# A helical minibinder against an ArnR1-like winged helix domain

The target was an ArnR1-like winged helix-turn-helix domain-containing protein, or possibly one domain of it. Its site combined hydrophobic helical residues (L4, L32, F38, M63, I67) and the loop residue F41 with two histidines, H35 and H39, and several basic side chains. All structures and outcomes here were computed, and none was measured.

Target sequence: MLQLKEKLHLILKCISTDSMAKLKDMDRTLPLIEHLLFHGFIKELQDEYQEKKYEITDKGIKMLKNIEK

Starting binder sequence: SQKEELSALADSVEDLHEQLAKADDNDEARIQEILSKLQSVHAEGEIKIAAAEGNPNASADLKEMIIHAPLDKELAEELIQDAQKILAAINN

Folding the sequences together gives this model.
């Protein structure tokens, strides 16, 4: 079972690489995405013509680099 | 304000997460310093979250922060465990 920080890392990585299908079996995915949105690690692309998407922010990239050390 | 206190909790946990990630795992004094700060932030965070949860006049903004503060606390708990494991490895 993944720790909270490992789940946050995986979500950030999947958003940065557009690999969202890898998250389908993770528990608490939606609350953790909302948490990342709330604190500014990711942002929502509201003006897309297709499905809603997320984009990693500079803050999120910094967090990814720190975790991958 | 309680909003500012919960925002500071989130910022502190984020900052200490970064500090722990960057720290040399063999630098016992640095790891102990980070652990002490994590424990302090976690203890203060528990008090501030409980106070905010008990506030009958919480604004919409504060209510949203209360929803997210438990995850910030949980992250602090994991970082405390990580720091303790590093110290145990040094002192083994």
């Amino acid at each position: 079972m993944l720790q909270l920080k490992e789940k946050l890392h995986l979500i950030l990585k999947c958003i940065s690489t557009d690999s969202m299908a890898k998250l389908k079996d993770m528990d608490r995915t939606l609350p953790l995405i909302e948490h990342l949105l709330f604190h500014g690690f990711i942002k929502e692309l509201q003006d897309e013509y297709q499905e809603k998407k997320y984009e990693i922010t500079d803050k999120g990239i910094k967090m990814l680099k720190n975790i991958e050390k | 304000s309680q909003k500012e206190e919960l925002s500071a909790l989130a910022d502190s946990v984020e900052d200490l997460h970064e500090q722990l990630a960057k720290a040399d795992d063999n630098d016992e004094a640095r790891i102990q310093e980070i652990l002490s700060k994590l424990q302090s932030v976690h203890a203060e965070g528990e008090i501030k979250i409980a106070a905010a949860e008990g506030n009958p006049n919480a604004s919409a903004d504060l209510k949203e922060m209360i929803i997210h503060a438990p995850l910030d606390k949980e992250l602090a708990e994991e970082l405390i465990q990580d720091a303790q494991k590093i110290l145990a490895a040094i002192n083994n």

The 92-residue binder met this site through helices 1 and 3. Each variant was built on the current lead and compared with it, and its substitutions were carried forward only if it took the lead.

## The binder's helices and a loop

The first variant paired E64W with L71A, both in helix 3. Binder E64 had rested against target F38, and L71 against target L4, L32 and H35. It ranked far worse and could not be placed reliably on the target. Alanine probably left a hydrophobic patch uncovered, although the bulky tryptophan may also have interfered.

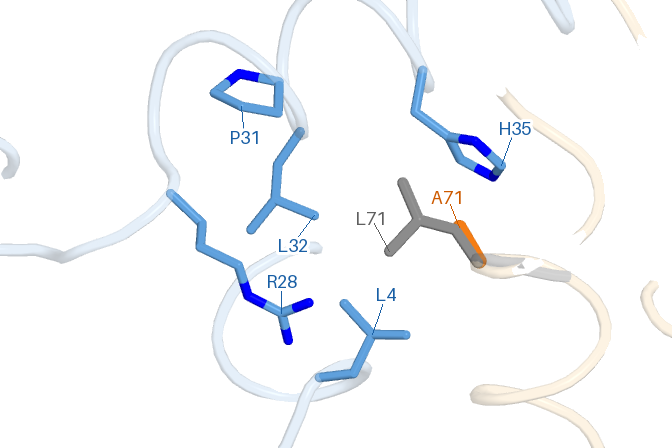
L71A overlaid on the earlier pose near target L4, L32 and H35, with the old side chain gray, the new one orange and target residues blue. Here and below, any dashes link polar atoms that lie close in one sampled model; only those that persist from model to model count as bonds in the text.

Next came E18M in helix 1 and Q32E in helix 2. E18 had formed a salt bridge with target K62 and touched N66, while Q32 had no lasting target contact. This was a predicted gain and became the current lead. M18 lay against target M63 and N66, E32 made no steady contact, and binder A21 lost touch with N66. Nonpolar packing plausibly outweighed the lost salt bridge, though neither substitution was tested alone.

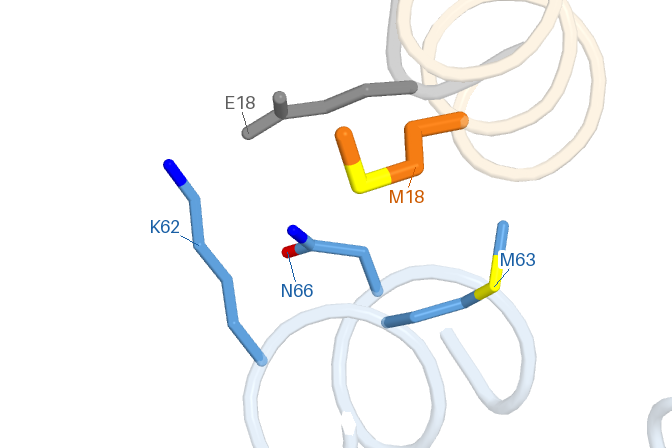
E18M beside target K62, M63 and N66.

S59D changed a loop serine that had no steady target contact. It scored above the current lead and replaced it. The aspartate did not engage the target either, so the contacts leave this gain unexplained.

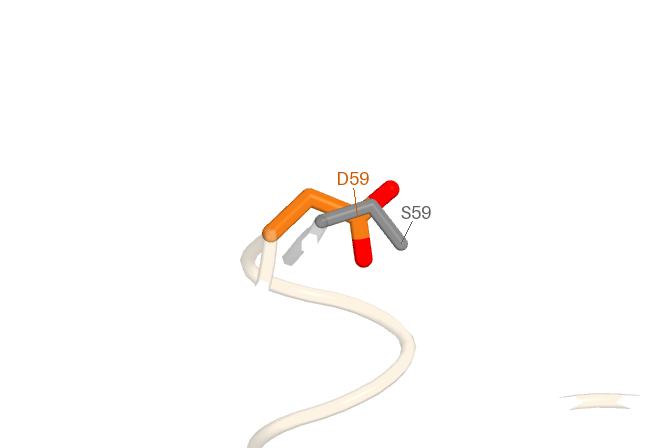
S59D, with no target residue near enough to draw.

## Around binder positions 14, 18 and 71

E14Y was combined with L71F. E14, in helix 1, had touched target F41 and paired with K59, while L71 sat against target L4, L32 and H35. The predicted loss was large, and the binding mode became uncertain. The rigid phenylalanine may have fitted poorly, but this pair could not separate the two effects.

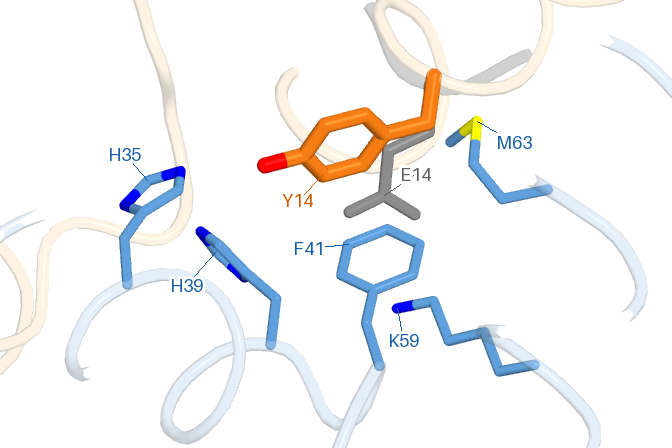
E14Y overlaid on the earlier pose near target H35, H39, F41, K59 and M63.

Another variant joined E14Y to M18D, replacing both the glutamate beside target F41 and K59 and the methionine against M63 and N66. It ranked far worse, with no dependable placement. Aspartate, being short and charged, would be a poor substitute for methionine against target M63.

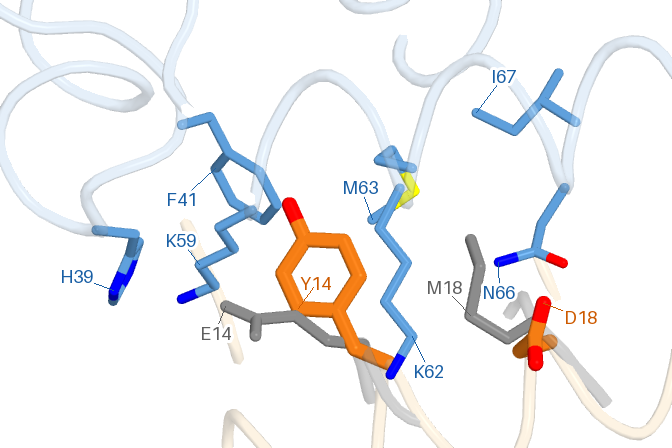
E14Y and M18D overlaid on the earlier pose near target F41, K59, M63 and N66.

M18D was then paired with D15E, altering the contact with target M63 and N66 along with a helix 1 residue that had no steady partner. This scored far below the current lead and gave no clear pose. Since D15E was conservative, position 18 was the likelier cause.

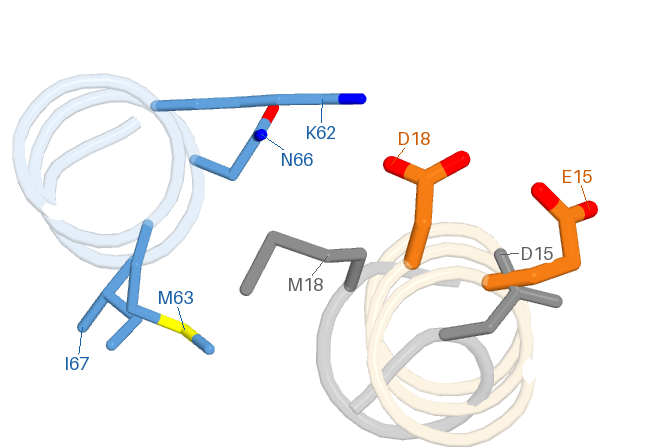
M18D and D15E overlaid on the earlier pose near target K62, M63, N66 and I67.

The same methionine was replaced in M18D with A88E, where A88 lay in helix 3 without a regular target contact. A large predicted loss followed, again without a settled complex. The starting design had accommodated glutamate at 18, so aspartate's shorter reach or weaker helix propensity may have mattered more than its charge.

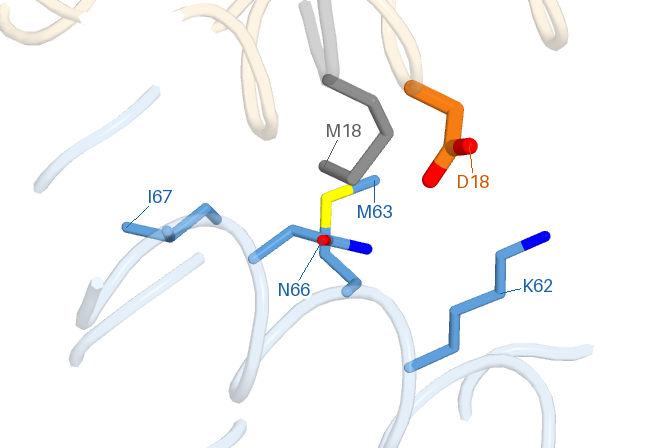
M18D overlaid on the earlier pose near target K62, M63, N66 and I67.

M18D, P70K and L71F together changed the contact with target M63 and N66, a helix 3 proline with no steady partner, and the leucine against target L4, L32 and H35. The variant ranked far worse and its position was unresolved. Disturbing both contact helices could account for that.

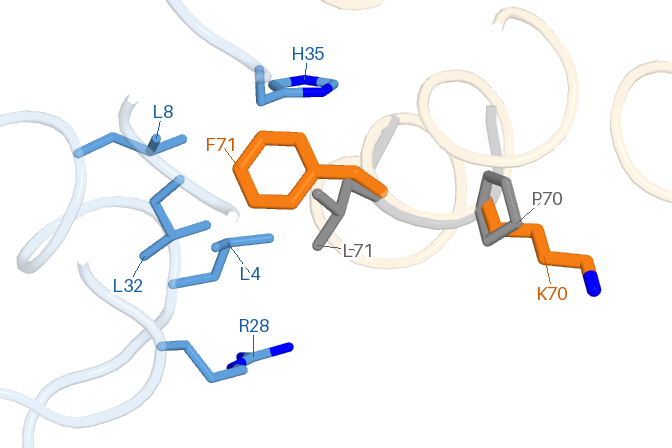
L71F and P70K overlaid on the earlier pose near target L4, L8, R28, L32 and H35.

L71F alone tested the leucine's contact with target L4, L32 and H35. It scored far below the current lead, with no reliable docking. This substitution was therefore sufficient for the loss. Phenylalanine is also hydrophobic, which suggests that the patch required leucine's shape as well.

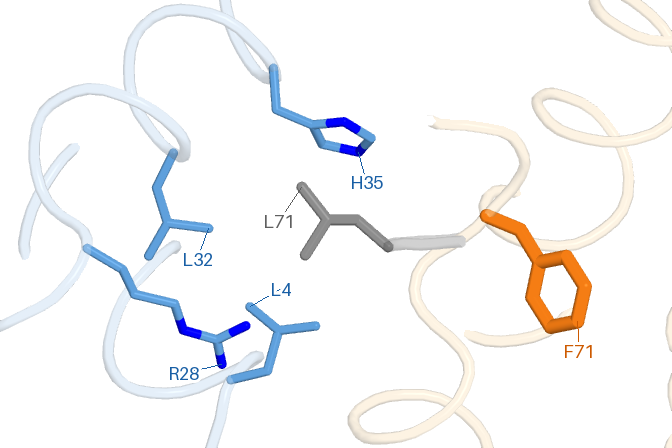
L71F overlaid on the earlier pose near target L4, R28, L32 and H35.

E14Y, M18D and L71F were then combined, replacing the side chains against target F41 and K59, M63 and N66, and L4, L32 and H35. The result was a large predicted loss and an ill-defined complex. L71F could explain this unaided, so little was learned about the other two.

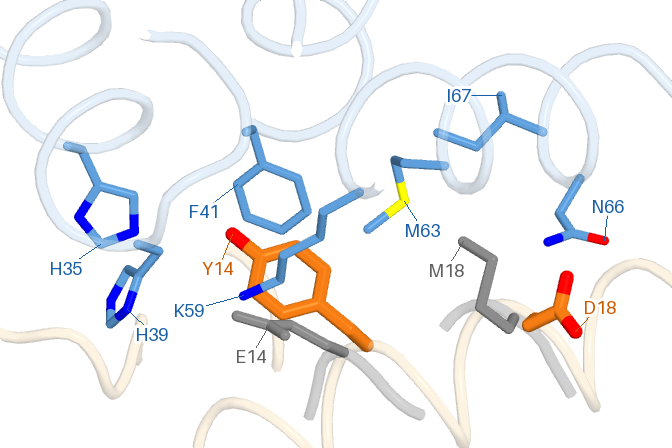
E14Y and M18D overlaid on the earlier pose near target H39, F41, K59, M63 and N66.

## Hydrogen bonds along helix 3

D72S came with L79E. D72 had hydrogen-bonded to target H35 and H39, whereas L79 only grazed target K5. The pair ranked far worse and produced no trustworthy pose. Serine probably could not bridge both histidines, though glutamate at 79 might also have unsettled the binder's own packing.

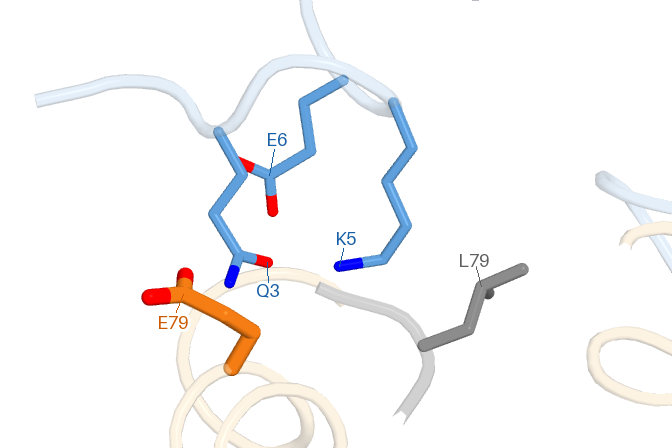
L79E overlaid on the earlier pose near target Q3, K5 and E6.

L71V and E78H changed the leucine against target L4, L32 and H35 and a glutamate that touched target Q3 and L4 and hydrogen-bonded to the backbone of L4 and K5. They scored far below the current lead, leaving the placement in doubt. Valine has less reach than leucine, and histidine would mimic a carboxylate poorly at backbone amides, so either could have been responsible.

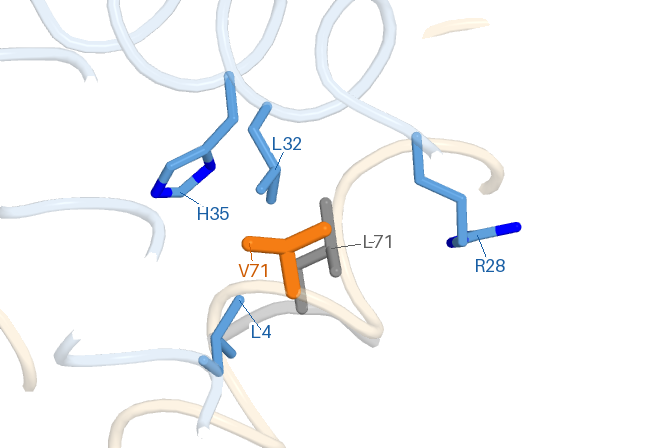
L71V near target L4, R28, L32 and H35.

## Along helix 1 and across to helix 3

A8K, E14Y and D15E all fell in helix 1. Only E14 had steady contacts, with target F41 and K59. This variant ranked better and became the current lead. Y14 gave up the K59 salt bridge but hydrogen-bonded to target H35 and lay against H39, F41 and M63, while K8 and E15 gained no regular partners. An aromatic ring with a hydroxyl plausibly suited this mixed surface, although tyrosine was never tested alone. The earlier losses involving E14Y or D15E thus probably arose from the accompanying M18D or L71F.

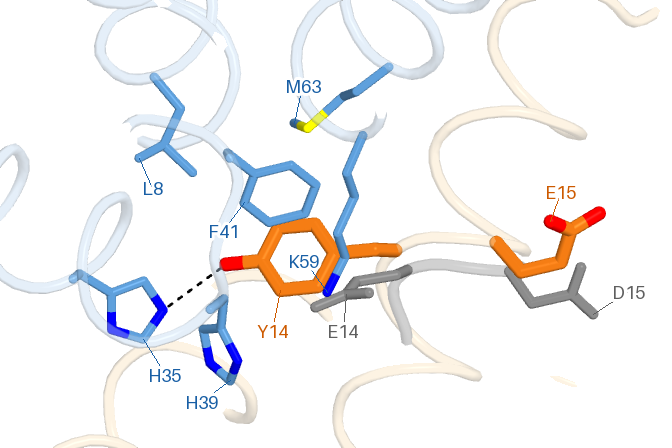
E14Y and D15E near target H35, H39, F41, K59 and M63.

A21V, E74R and D82Y followed. A21 had touched target I67 and made a backbone hydrogen bond to K69. In helix 3, E74 had touched target L4 and paired with R28, and D82 had bonded to Q3 and paired with K5. The predicted loss was large, with no convincing arrangement of the chains. Removing two salt bridges and facing target R28 with another arginine were likely costs, and valine may have crowded I67.

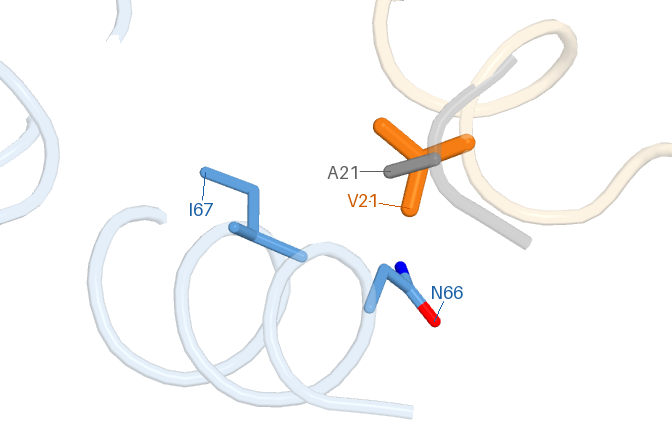
A21V beside target N66 and I67.

S12E, at a helix 1 position without steady contacts, was paired with L71F at the target's L4, L32 and H35 patch. It ranked far worse and could not be positioned with confidence, matching the behavior of L71F alone.

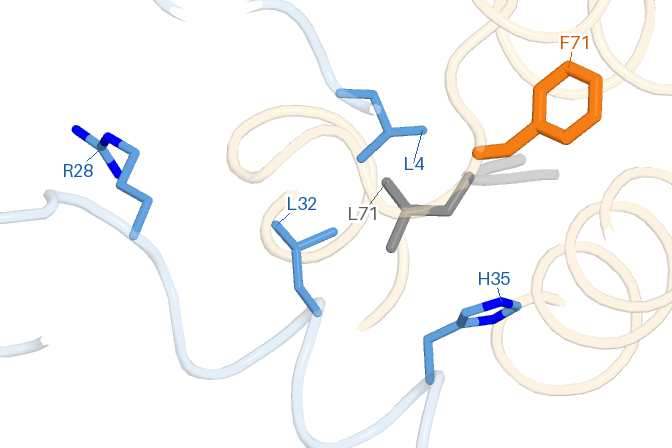
L71F near target L4, R28, L32 and H35.

K22D, E64L and M65L replaced a helix 1 lysine that lay against target N66 and hydrogen-bonded to it, plus two helix 3 residues on target F38. The variant scored far below the current lead. Both leucines still met F38, and D22 formed a salt bridge with target K69. However, the N66 contacts at position 22 disappeared, A21 lost target I67 and K69, and E74 lost target R28. The new ion pair may have come at the price of a shifted interface, but no single substitution could be blamed.

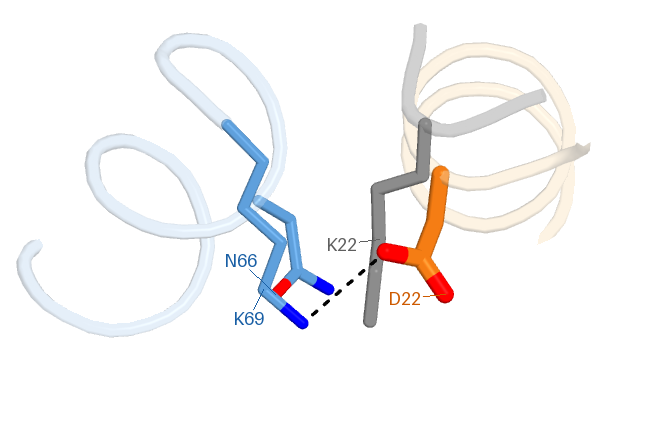
K22D beside target N66 and K69.

## Helix 2

Q39K and G45M altered two helix 2 residues with no persistent target contact. The pair ranked about level with the current lead and was not kept. Neither new side chain engaged the target. Binder A21 lost its bond to target K69 and L71 its contact with target L4, apparently at little net cost.

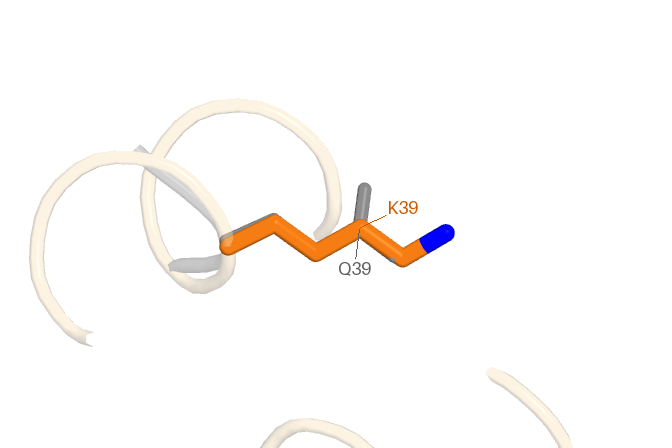
Q39K, with no target residue within drawing range.

I47V shortened another helix 2 residue that lacked a steady target partner. The ranking was essentially unchanged, and isoleucine stayed. Valine made no regular contact either, consistent with a mild change outside the interface.

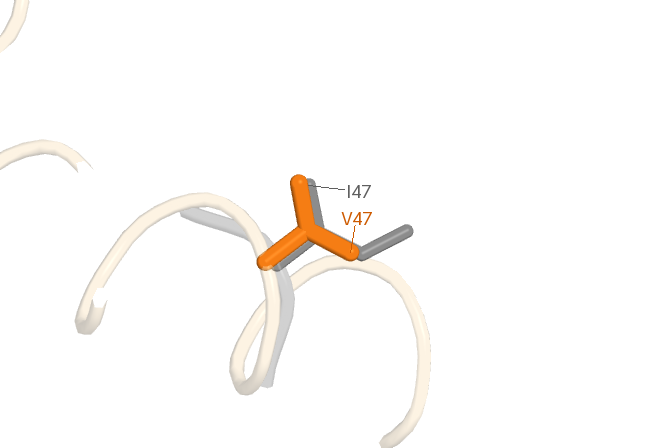
I47V, with no target residue nearby to draw.

## The complex and what the target wants

The best design carried A8K, E14Y, D15E, E18M, Q32E and S59D. It ranked far better than the start, with a confidently predicted interface.

Final binder sequence: SQKEELSKLADSVYELHMQLAKADDNDEARIEEILSKLQSVHAEGEIKIAAAEGNPNADADLKEMIIHAPLDKELAEELIQDAQKILAAINN

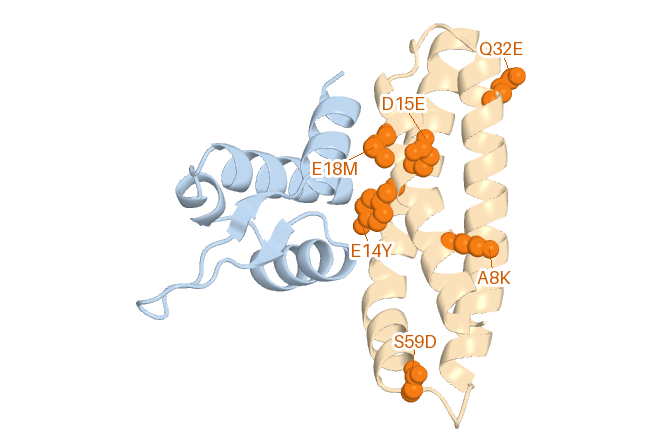
The whole final complex, with the target pale blue, the binder pale orange and side chains that differ from the start as orange spheres.

On helix 1, the predictions favored tyrosine at 14, against target H35, H39, F41 and M63, and methionine at 18, against target M63 and N66. Each replaced a salt bridge with broader packing, though each arrived with other substitutions. Binder H17, A21, K22 and A23 held the target's N66 to K69 stretch. Aspartate at 59 also helped, for reasons the contacts did not reveal.

On helix 3, the predictions favored keeping leucine at 71, with E64, M65 and H68 around target F38. They also supported the acidic series of D72 at target H35 and H39, E74 at R28, E78 at the L4 and K5 backbone, and D82 at K5, although these were changed only in combinations. The clearest thing to avoid was phenylalanine at 71. Variants with smaller residues there, aspartate at 18, or a break in that acidic series also ranked far worse.